User: What surface does this nanobody cover on its target, a Mycobacterium acyl-CoA dehydrogenase/oxidase N-terminal domain-containing protein?

Target: MNLELSEEQVALRDTVRRFLAEKAPISGHVRTLLDEPTGTTEPVWHGLAELGTTGLLVSPEYGGAGMTMVEAGIVAEELGAALHPGPWLSTAVAATRALRRCDAGPEAAEILTGIAAGTTIATVGPLDVATLPTANGTSLNGELVSVPDAAAAHVLLVFARNANGAELFAVDTASPAFR

Starting nanobody: DVQLVESGGGLVQAGGSLRVSCAASGRTDSVLSMGWFRQAPGKEREFVAAIRFLDSSTYYADSVKGRFTISRDSAKNTVYLQMNSLKPEDTAVYYCAASRSISFRGVDPEERYDYWGQGTQVTVSS

The two are predicted to dock like this:
């Protein structure tokens, strides 16, 4: 078992590290984000997308990198070391993995494409299976508590109960029914 | 601050083979993938092939699959395009490109590439 990063994995790490040092330095940028509900800015988020990090786990057919959790760990470690408070984990990892596990139709493909392009911020809720909302067809009823990065998200992926168990639904956070 | 220099272009008869190469220099530590594009006279530049450094995965345009092979020599910071079974429609200026992104594809593949070479002419006679 090789526990060392390859040259290419080091290059990925260093590229992300350099980007964060230049575009999101702790003293000049991250401190201003402490008061921001989203934890990011459009230039920083778009830059992360241009490096391929938001679509890291997204299939190449949707514009993603099609990589593994090893590479996701490299990026997450750099974001953590730079104290980046943005929604990358929720979008690039959690939401992307939730969508990949579903028998995705055109809606899932559209969301994954937006994640890779940096135009869609998504998160997943609820974190606790015991508090799942209920679904009736395309309608959802319930209350979601402690949804990570909800303030930043354009799309909320919701696990909800129906007669057959739990299913995943996509909710546009700009919808009037969403609060 | 990344320089790309193509070489190996020339004139070849249809059915023949040609290998073009691209040497990268400068601050190459941030380059995560390289690829080839081509532009025939009067046409838009189109994607040909790319290689991702992280896992050596390769991607090809449908028009060249099975005939062209992209490869890399990391010790020399050089990427090659082996072009076999060449057709007159392969005639174009071939451009090397390099990207700081680990993604090859998007809505517009050209926007994924940050650095470009000057191009090398490949002419396939019938």
């Amino acid at each position: 078992m090789n526990l060392e990063l390859s040259e290419e994995q080091v290059a990925l790490r260093d590229t992300v590290r350099r980007f964060l040092a230049e575009k999101a330095p702790i003293s000049g940028h991250v401190r201003t984000l402490l008061d921001e509900p989203t934890g990011t800015t459009e230039p920083v988020w778009h830059g992360l997308a241009e490096l391929g990090t938001t679509g890291l786990l997204v299939s190449p057919e949707y514009g993603g990198a099609g990589m593994t959790m090893v590479e996701a760990g490299i990026v997450a470690e750099e974001l953590g070391a730079a104290l980046h408070p943005g929604p990358w984990l929720s979008t690039a990892v959690a939401a992307t993995r939730a969508l990949r596990r579903c028998d995705a139709g055109p809606e899932a493909a559209e969301i994954l494409t937006g994640i890779a392009a940096g135009t869609t911020i998504a998160t997943v809720g609820p974190l606790d299976v015991a508090t799942l909302p209920t679904a009736n067809g395309t309608s959802l009823n319930g209350e979601l508590v402690s949804v990570p990065d909800a303030a930043a998200a354009h799309v909320l992926l919701v696990f909800a109960r129906n007669a057959n168990g739990a299913e995943l639904f996509a909710v546009d956070t700009a919808s009037p029914a969403f609060r | 601050d990344v320089q790309l220099v193509e070489s190996g272009g020339g004139l070849v008869q249809a059915g023949g083979s040609l290998r073009v190469s691209c040497a990268a220099s400068g601050r190459t530590d941030s380059v995560l993938s390289m690829g080839w594009f081509r532009q025939a006279p009067g046409k838009e530049r189109e994607f040909v092939a790319a290689i991702r450094f992280l896992d050596s995965s390769t991607y090809y345009a449908d028009s060249v699959k099975g005939r062209f092979t992209i490869s890399r020599d990391s010790a020399k910071n050089t990427v090659y395009l082996q072009m076999n079974s060449l057709k007159p429609e392969d005639t174009a200026v071939y451009y090397c490109a390099a990207s700081r992104s680990i993604s090859f594809r998007g809505v517009d593949p050209e926007e994924r590439y940050d650095y470009w070479g000057q191009g090398t002419q490949v002419t396939v006679s019938s």

Model: It covers a helical stretch of the target from E8 to R18, the helical E50 and L51, and loop residues between G52 and M67. The patch mixes hydrophobic side chains with exposed backbone and has charges around its edge. All structures and binding outcomes here are computed rather than measured. Numbering is sequential along each chain, not an antibody scheme, and each candidate is compared with the baseline, the best design so far.

User: What happens with D29Y in CDR1 and L54K in CDR2?

Model: The candidate ranks far worse and has no reliable pose. In the baseline, D29 only grazes the target's A11 and T15, while L54 rests against its E8, Q9, M67 and E71. Lysine may suit that snug spot poorly despite the nearby acids, but either substitution could be responsible.

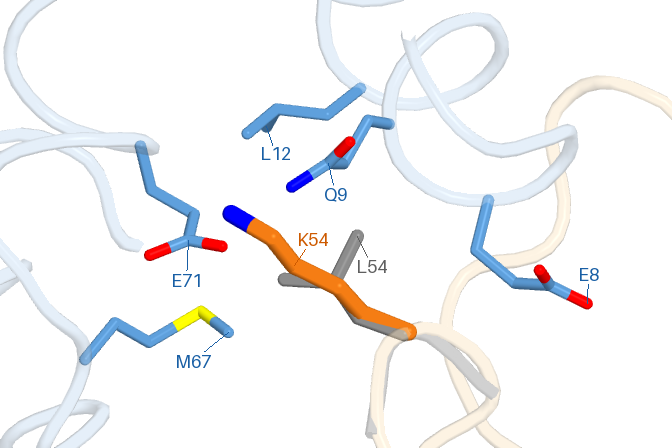
L54K overlaid on the earlier pose near target E8, Q9, M67 and E71, with the old side chain gray, the new one orange and target residues blue. Here and below, any dashes link polar atoms that lie close in one sampled model; the text goes by what most predictions agree on, which may be fewer bonds.

User: And D55N, in CDR2?

Model: The modelled interaction gets weaker. Aspartate makes no consistent target contact here, and the asparagine candidate cannot be placed with confidence. The substitution removes a charge while nearly preserving shape, but the contacts don't explain the loss.

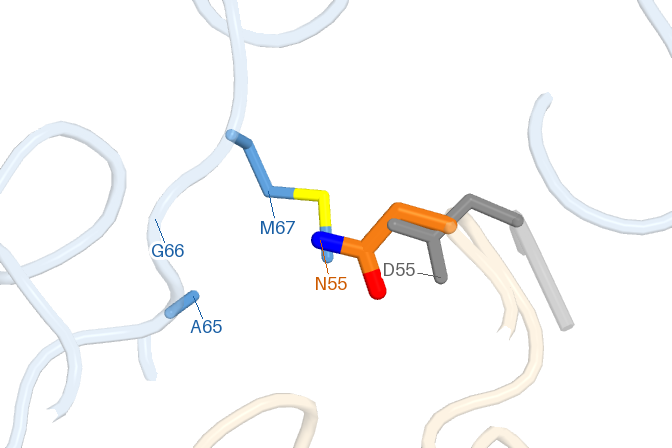
D55N beside target A65, G66 and M67.

User: How about L32F in CDR1 with S103G in CDR3?

Model: This pair comes out ahead in the prediction and becomes the baseline. L32 lies against the target's A11 and L12, and the larger phenylalanine also reaches T15. Position 103 only skims the target around G52, G64 and A65, before and after. Elsewhere, binder L54 loses its contact with E71, and binder S101 loses its hydrogen bond to E50 and its packing against L51. Fuller coverage of the helix or a more flexible CDR3 could account for the gain.

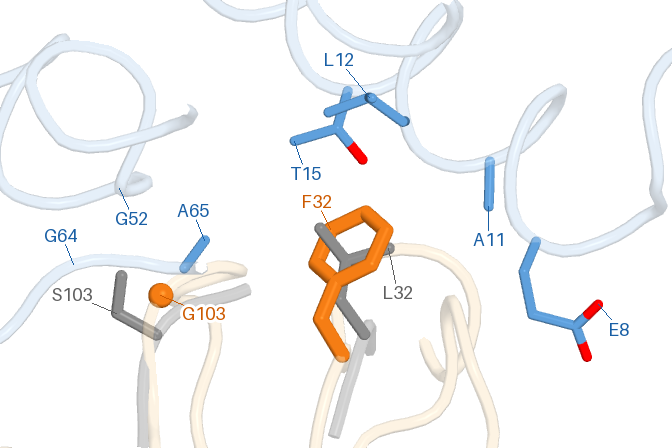
L32F and S103G with target A11, L12, T15, G52, G64 and A65.

User: What does F32Y do?

Model: It is predicted to weaken binding sharply, leaving no dependable pose. Tyrosine adds just a hydroxyl to the CDR1 ring that sits on the target's A11, L12 and T15. That largely nonpolar spot probably lacks the room or the hydrogen-bond partner it needs.

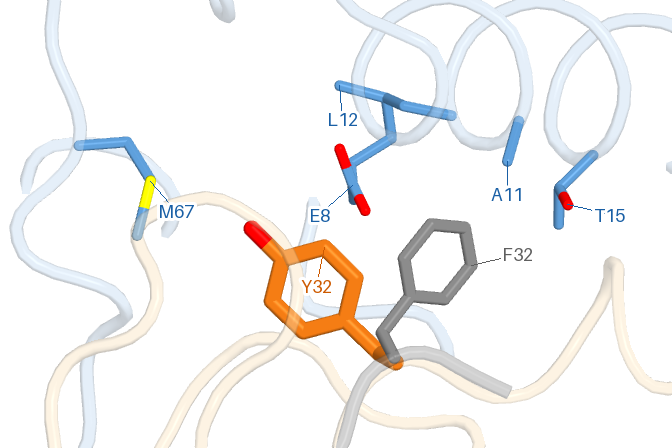
F32Y overlaid on the earlier pose near target A11, L12 and T15.

User: What about R27K in CDR1 with D55I in CDR2?

Model: The candidate is far inferior by the score, and its placement is uncertain. Baseline R27 lies against the target's R18, pairing like charges, and D55 brushes the target's M67. Lysine keeps the positive charge while isoleucine removes a negative one, though this pair cannot separate their effects.

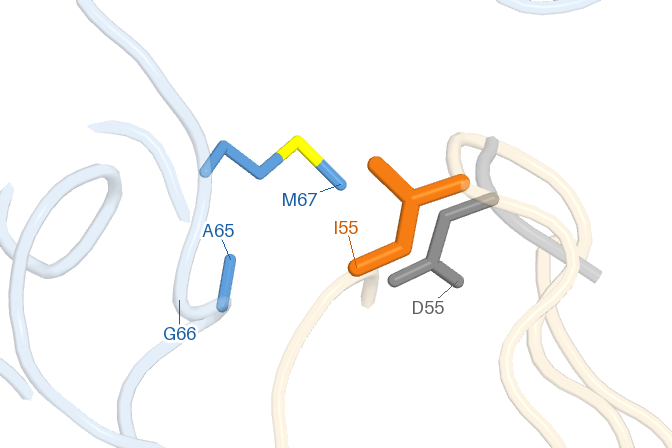
D55I near target A65, G66 and M67.

User: How does S30K in CDR1 fare?

Model: It ranks much worse, with no convincing pose. The small serine lightly touches the target's T15 and R18. A long, positive lysine there could crowd the helix or be repelled by R18.

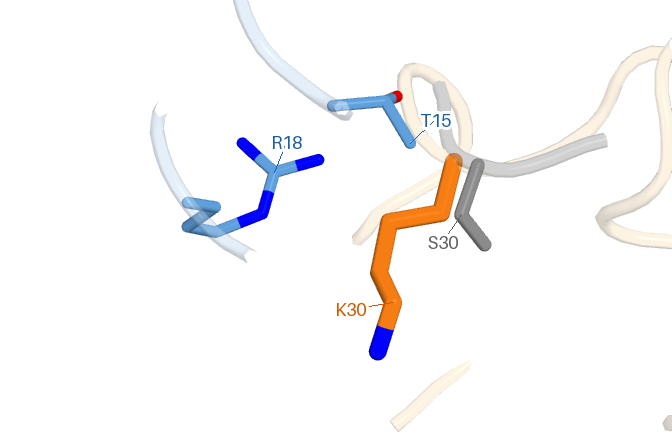
S30K next to target T15 and R18.

User: And R27K with S30P?

Model: The prediction is about level, so the baseline stays. Unlike R27, K27 makes no lasting contact with the target's R18, and P30 settles against the target's A11 in place of serine's light contacts. CDR1 thus tolerates this pair, which hints that D55I is the trouble in the earlier R27K candidate.

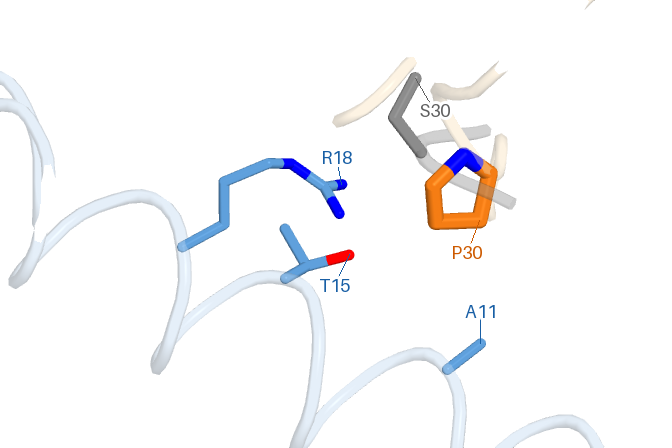
S30P with target A11, T15 and R18.

User: What comes of D29N in CDR1 with I102K in CDR3?

Model: The modelled interaction gets much weaker, and no trustworthy pose emerges. In this baseline, D29 forms a salt bridge with the target's R18 and hydrogen-bonds through its backbone to T15. I102 nestles among the target's L12, G52, T53 and L56, with a backbone hydrogen bond to L51. Asparagine cannot keep the salt bridge, and lysine brings charge into a hydrophobic site, so both are plausible causes.

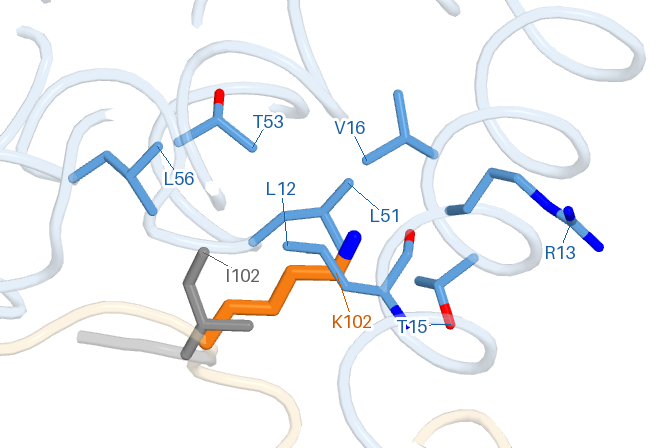
I102K overlaid on the earlier pose among target L12, L51, T53 and L56.

User: What about S101N and G103D, both in CDR3?

Model: They come out far behind in the prediction, without a credible pose. S101 skims the target's E50, L51 and G52, while G103 skims its L51, G52, G64 and A65. Larger side chains may not fit so near the target's backbone, and aspartate could also be repelled by E50.

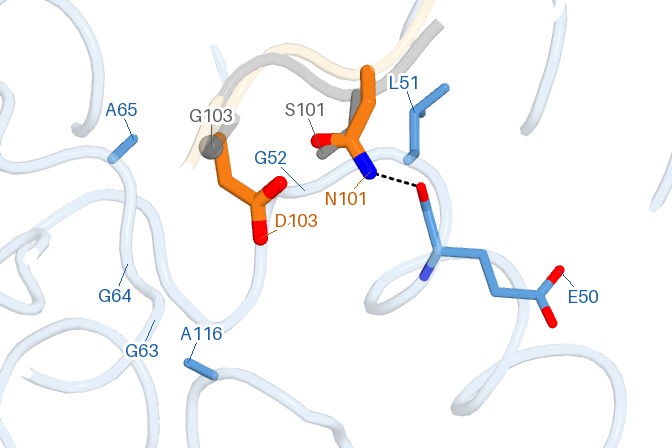
S101N and G103D near target E50, L51, G52, G64 and A65.

User: What is the result of D55M?

Model: It ranks far worse, and the pose is unresolved. D55 only brushes the target's M67. Methionine might seem a natural partner for that residue, but like asparagine it gives up the charge, which may matter in a way the contacts don't reveal.

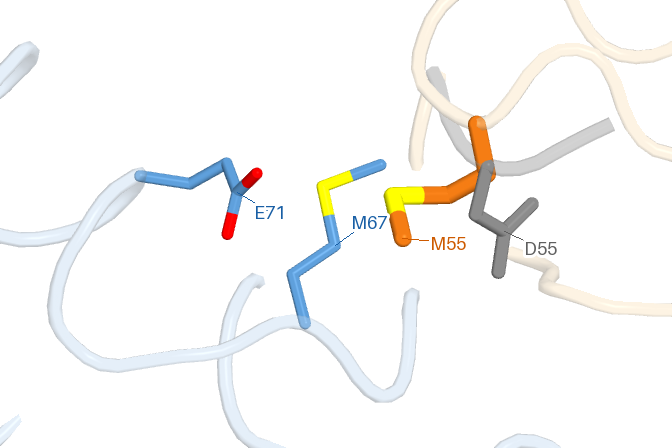
D55M with target M67 and E71.

User: How do R52Q in CDR2 and F104W in CDR3 perform?

Model: Together they are predicted to strengthen binding, and both enter the baseline. Binder R52 hydrogen-bonds to the backbone of the target's A65, whereas Q52 merely grazes M67. F104 has no persistent contact, but W104 lies against the target's P60 and forms a backbone hydrogen bond with G64. Binder S101 also regains its bond to the E50 backbone. Proline is a good surface for an aromatic ring, so tryptophan is the likelier contributor, though neither substitution is tested alone.

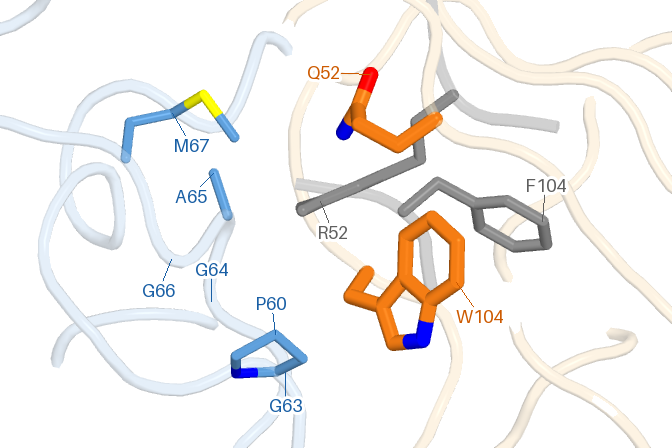
R52Q and F104W beside target P60, G64, A65 and M67.

User: And P109T, in CDR3?

Model: It is superior by the score and is carried forward. Neither residue at 109 holds a target contact, but other positions shift. Binder Q52 gains a hydrogen bond to the backbone of A65, and binder R105 settles against G63 with a backbone-to-backbone bond, while I102 loses contact with the target's L12. Removing proline's constraint may let CDR3 lie better along the target loop.

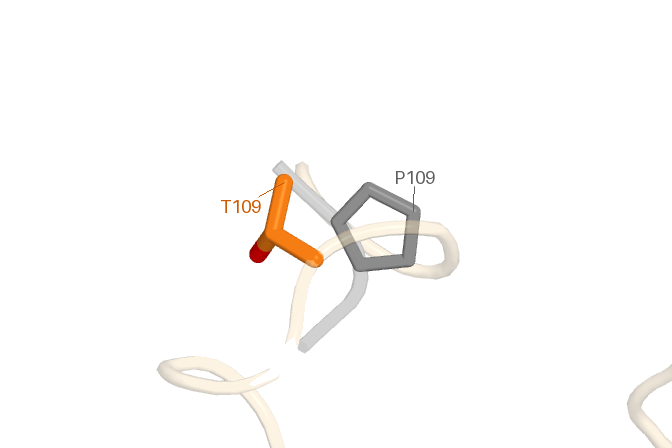
P109T with the old binder overlaid on the new pose and no target residue near enough to draw.

User: What do F53H in CDR2 and R105Q in CDR3 do?

Model: The candidate ranks about the same and is not kept. Either ring at binder position 53 just grazes the target's E8. Q105 preserves arginine's backbone bond to the target's G63 and its packing against G63 and A117, adding a hydrogen bond to the A117 backbone. Binder I102 meanwhile slips off the target's G52 and L56, which may offset that.

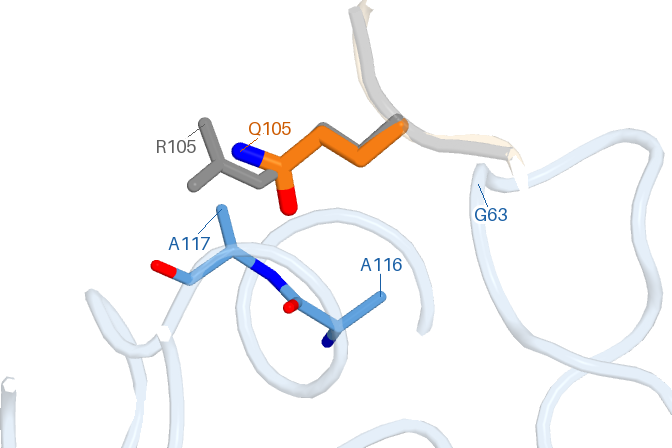
R105Q near target G63, A116 and A117.

User: How about F53Q with S101W?

Model: These come out well behind in the prediction. Q53, like F53, hardly reaches the target's E8. W101 leans on the target's E50 but loses serine's hydrogen bond to its backbone, and neighboring I102 trades packing on the target's L56 for L51. Bulk at 101 may displace CDR3, although F53Q could share the blame.

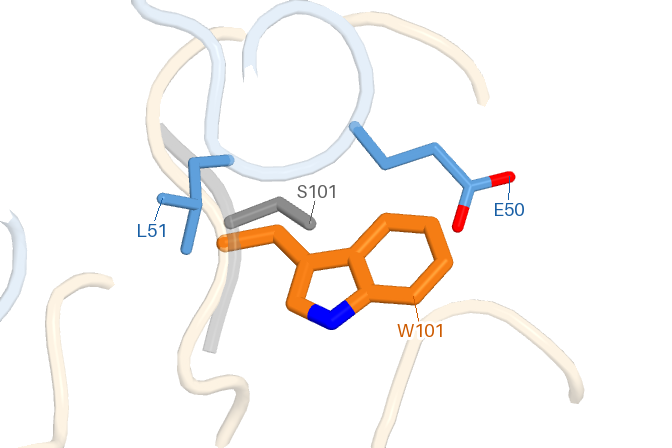
S101W beside target E50 and L51.

User: What does D55I do by itself?

Model: The modelled interaction gets far weaker. D55 now rests against the target's M67, whereas I55 only brushes A65 and G66. Binder Q52 loses its bond to A65, and I102's added contacts with the target's L12 and M67 do not compensate. Every replacement tried at 55 is uncharged and fares worse, so aspartate may help organize CDR2.

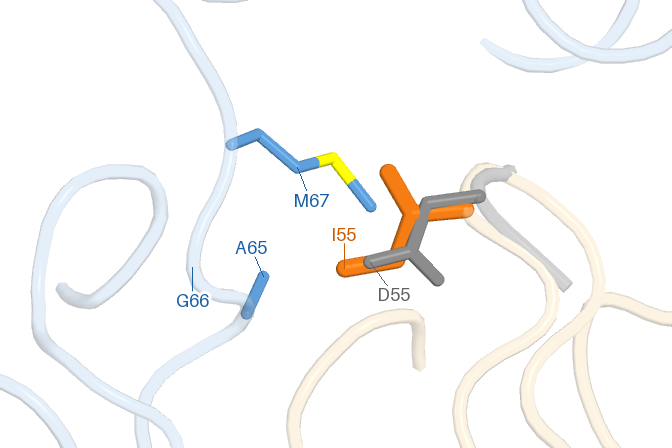
D55I alongside target A65, G66 and M67.

User: And D29Y with R105Q?

Model: The pair is inferior by the score and is dropped. D29 lightly touches the target's A11 and T15 in this baseline, while Y29 lies against R18, and binder R27 is no longer near that like charge. Q105 keeps arginine's contacts with the target's G63 and A117. Since R105Q also appears in a level candidate, suspicion falls on losing the acid near R18, but that is an inference.

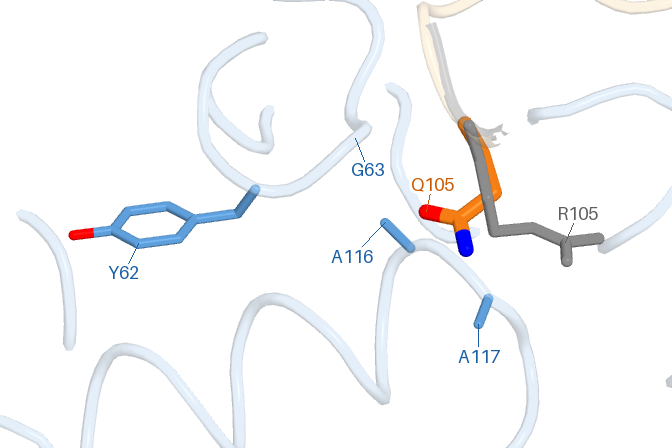
R105Q with target Y62, G63, A116 and A117.

User: Which design is best overall?

Model: The one carrying L32F, R52Q, S103G, F104W and P109T. It ranks far better than the start, and its predicted interface is moderately confident.

Final nanobody: DVQLVESGGGLVQAGGSLRVSCAASGRTDSVFSMGWFRQAPGKEREFVAAIQFLDSSTYYADSVKGRFTISRDSAKNTVYLQMNSLKPEDTAVYYCAASRSIGWRGVDTEERYDYWGQGTQVTVSS

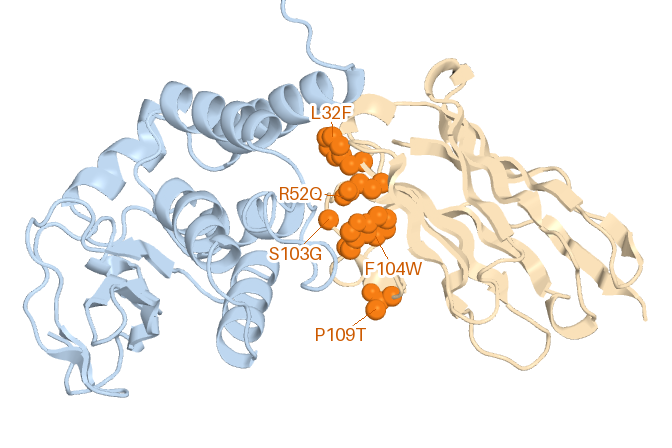
The final complex, with the target pale blue, the binder pale orange and side chains that differ from the start as orange spheres.

User: What does this target want from a binder?

Model: The predictions favor nonpolar side chains on its helical face, with binder F32 over A11, L12 and T15, and binder L54 against E8, Q9 and M67. Framework R72 supplies a salt bridge to the target's E8, though it is never varied.

Along the target's loops, they favor close hydrogen bonding to backbone: binder Q52 to A65, S101 to E50, I102 to L51, W104 to G63 and G64, and R105 to G63. That arrangement goes with small residues at binder positions 101 and 103, a hydrophobic one at 102 against L56, a large aromatic at 104 against P60, and threonine over proline at 109.

They disfavor tyrosine at 32, lysine at 30 and replacing D55. On the less certain evidence of paired substitutions, they also disfavor replacing D29, placing lysine at 54 or 102, and enlarging 101 or 103.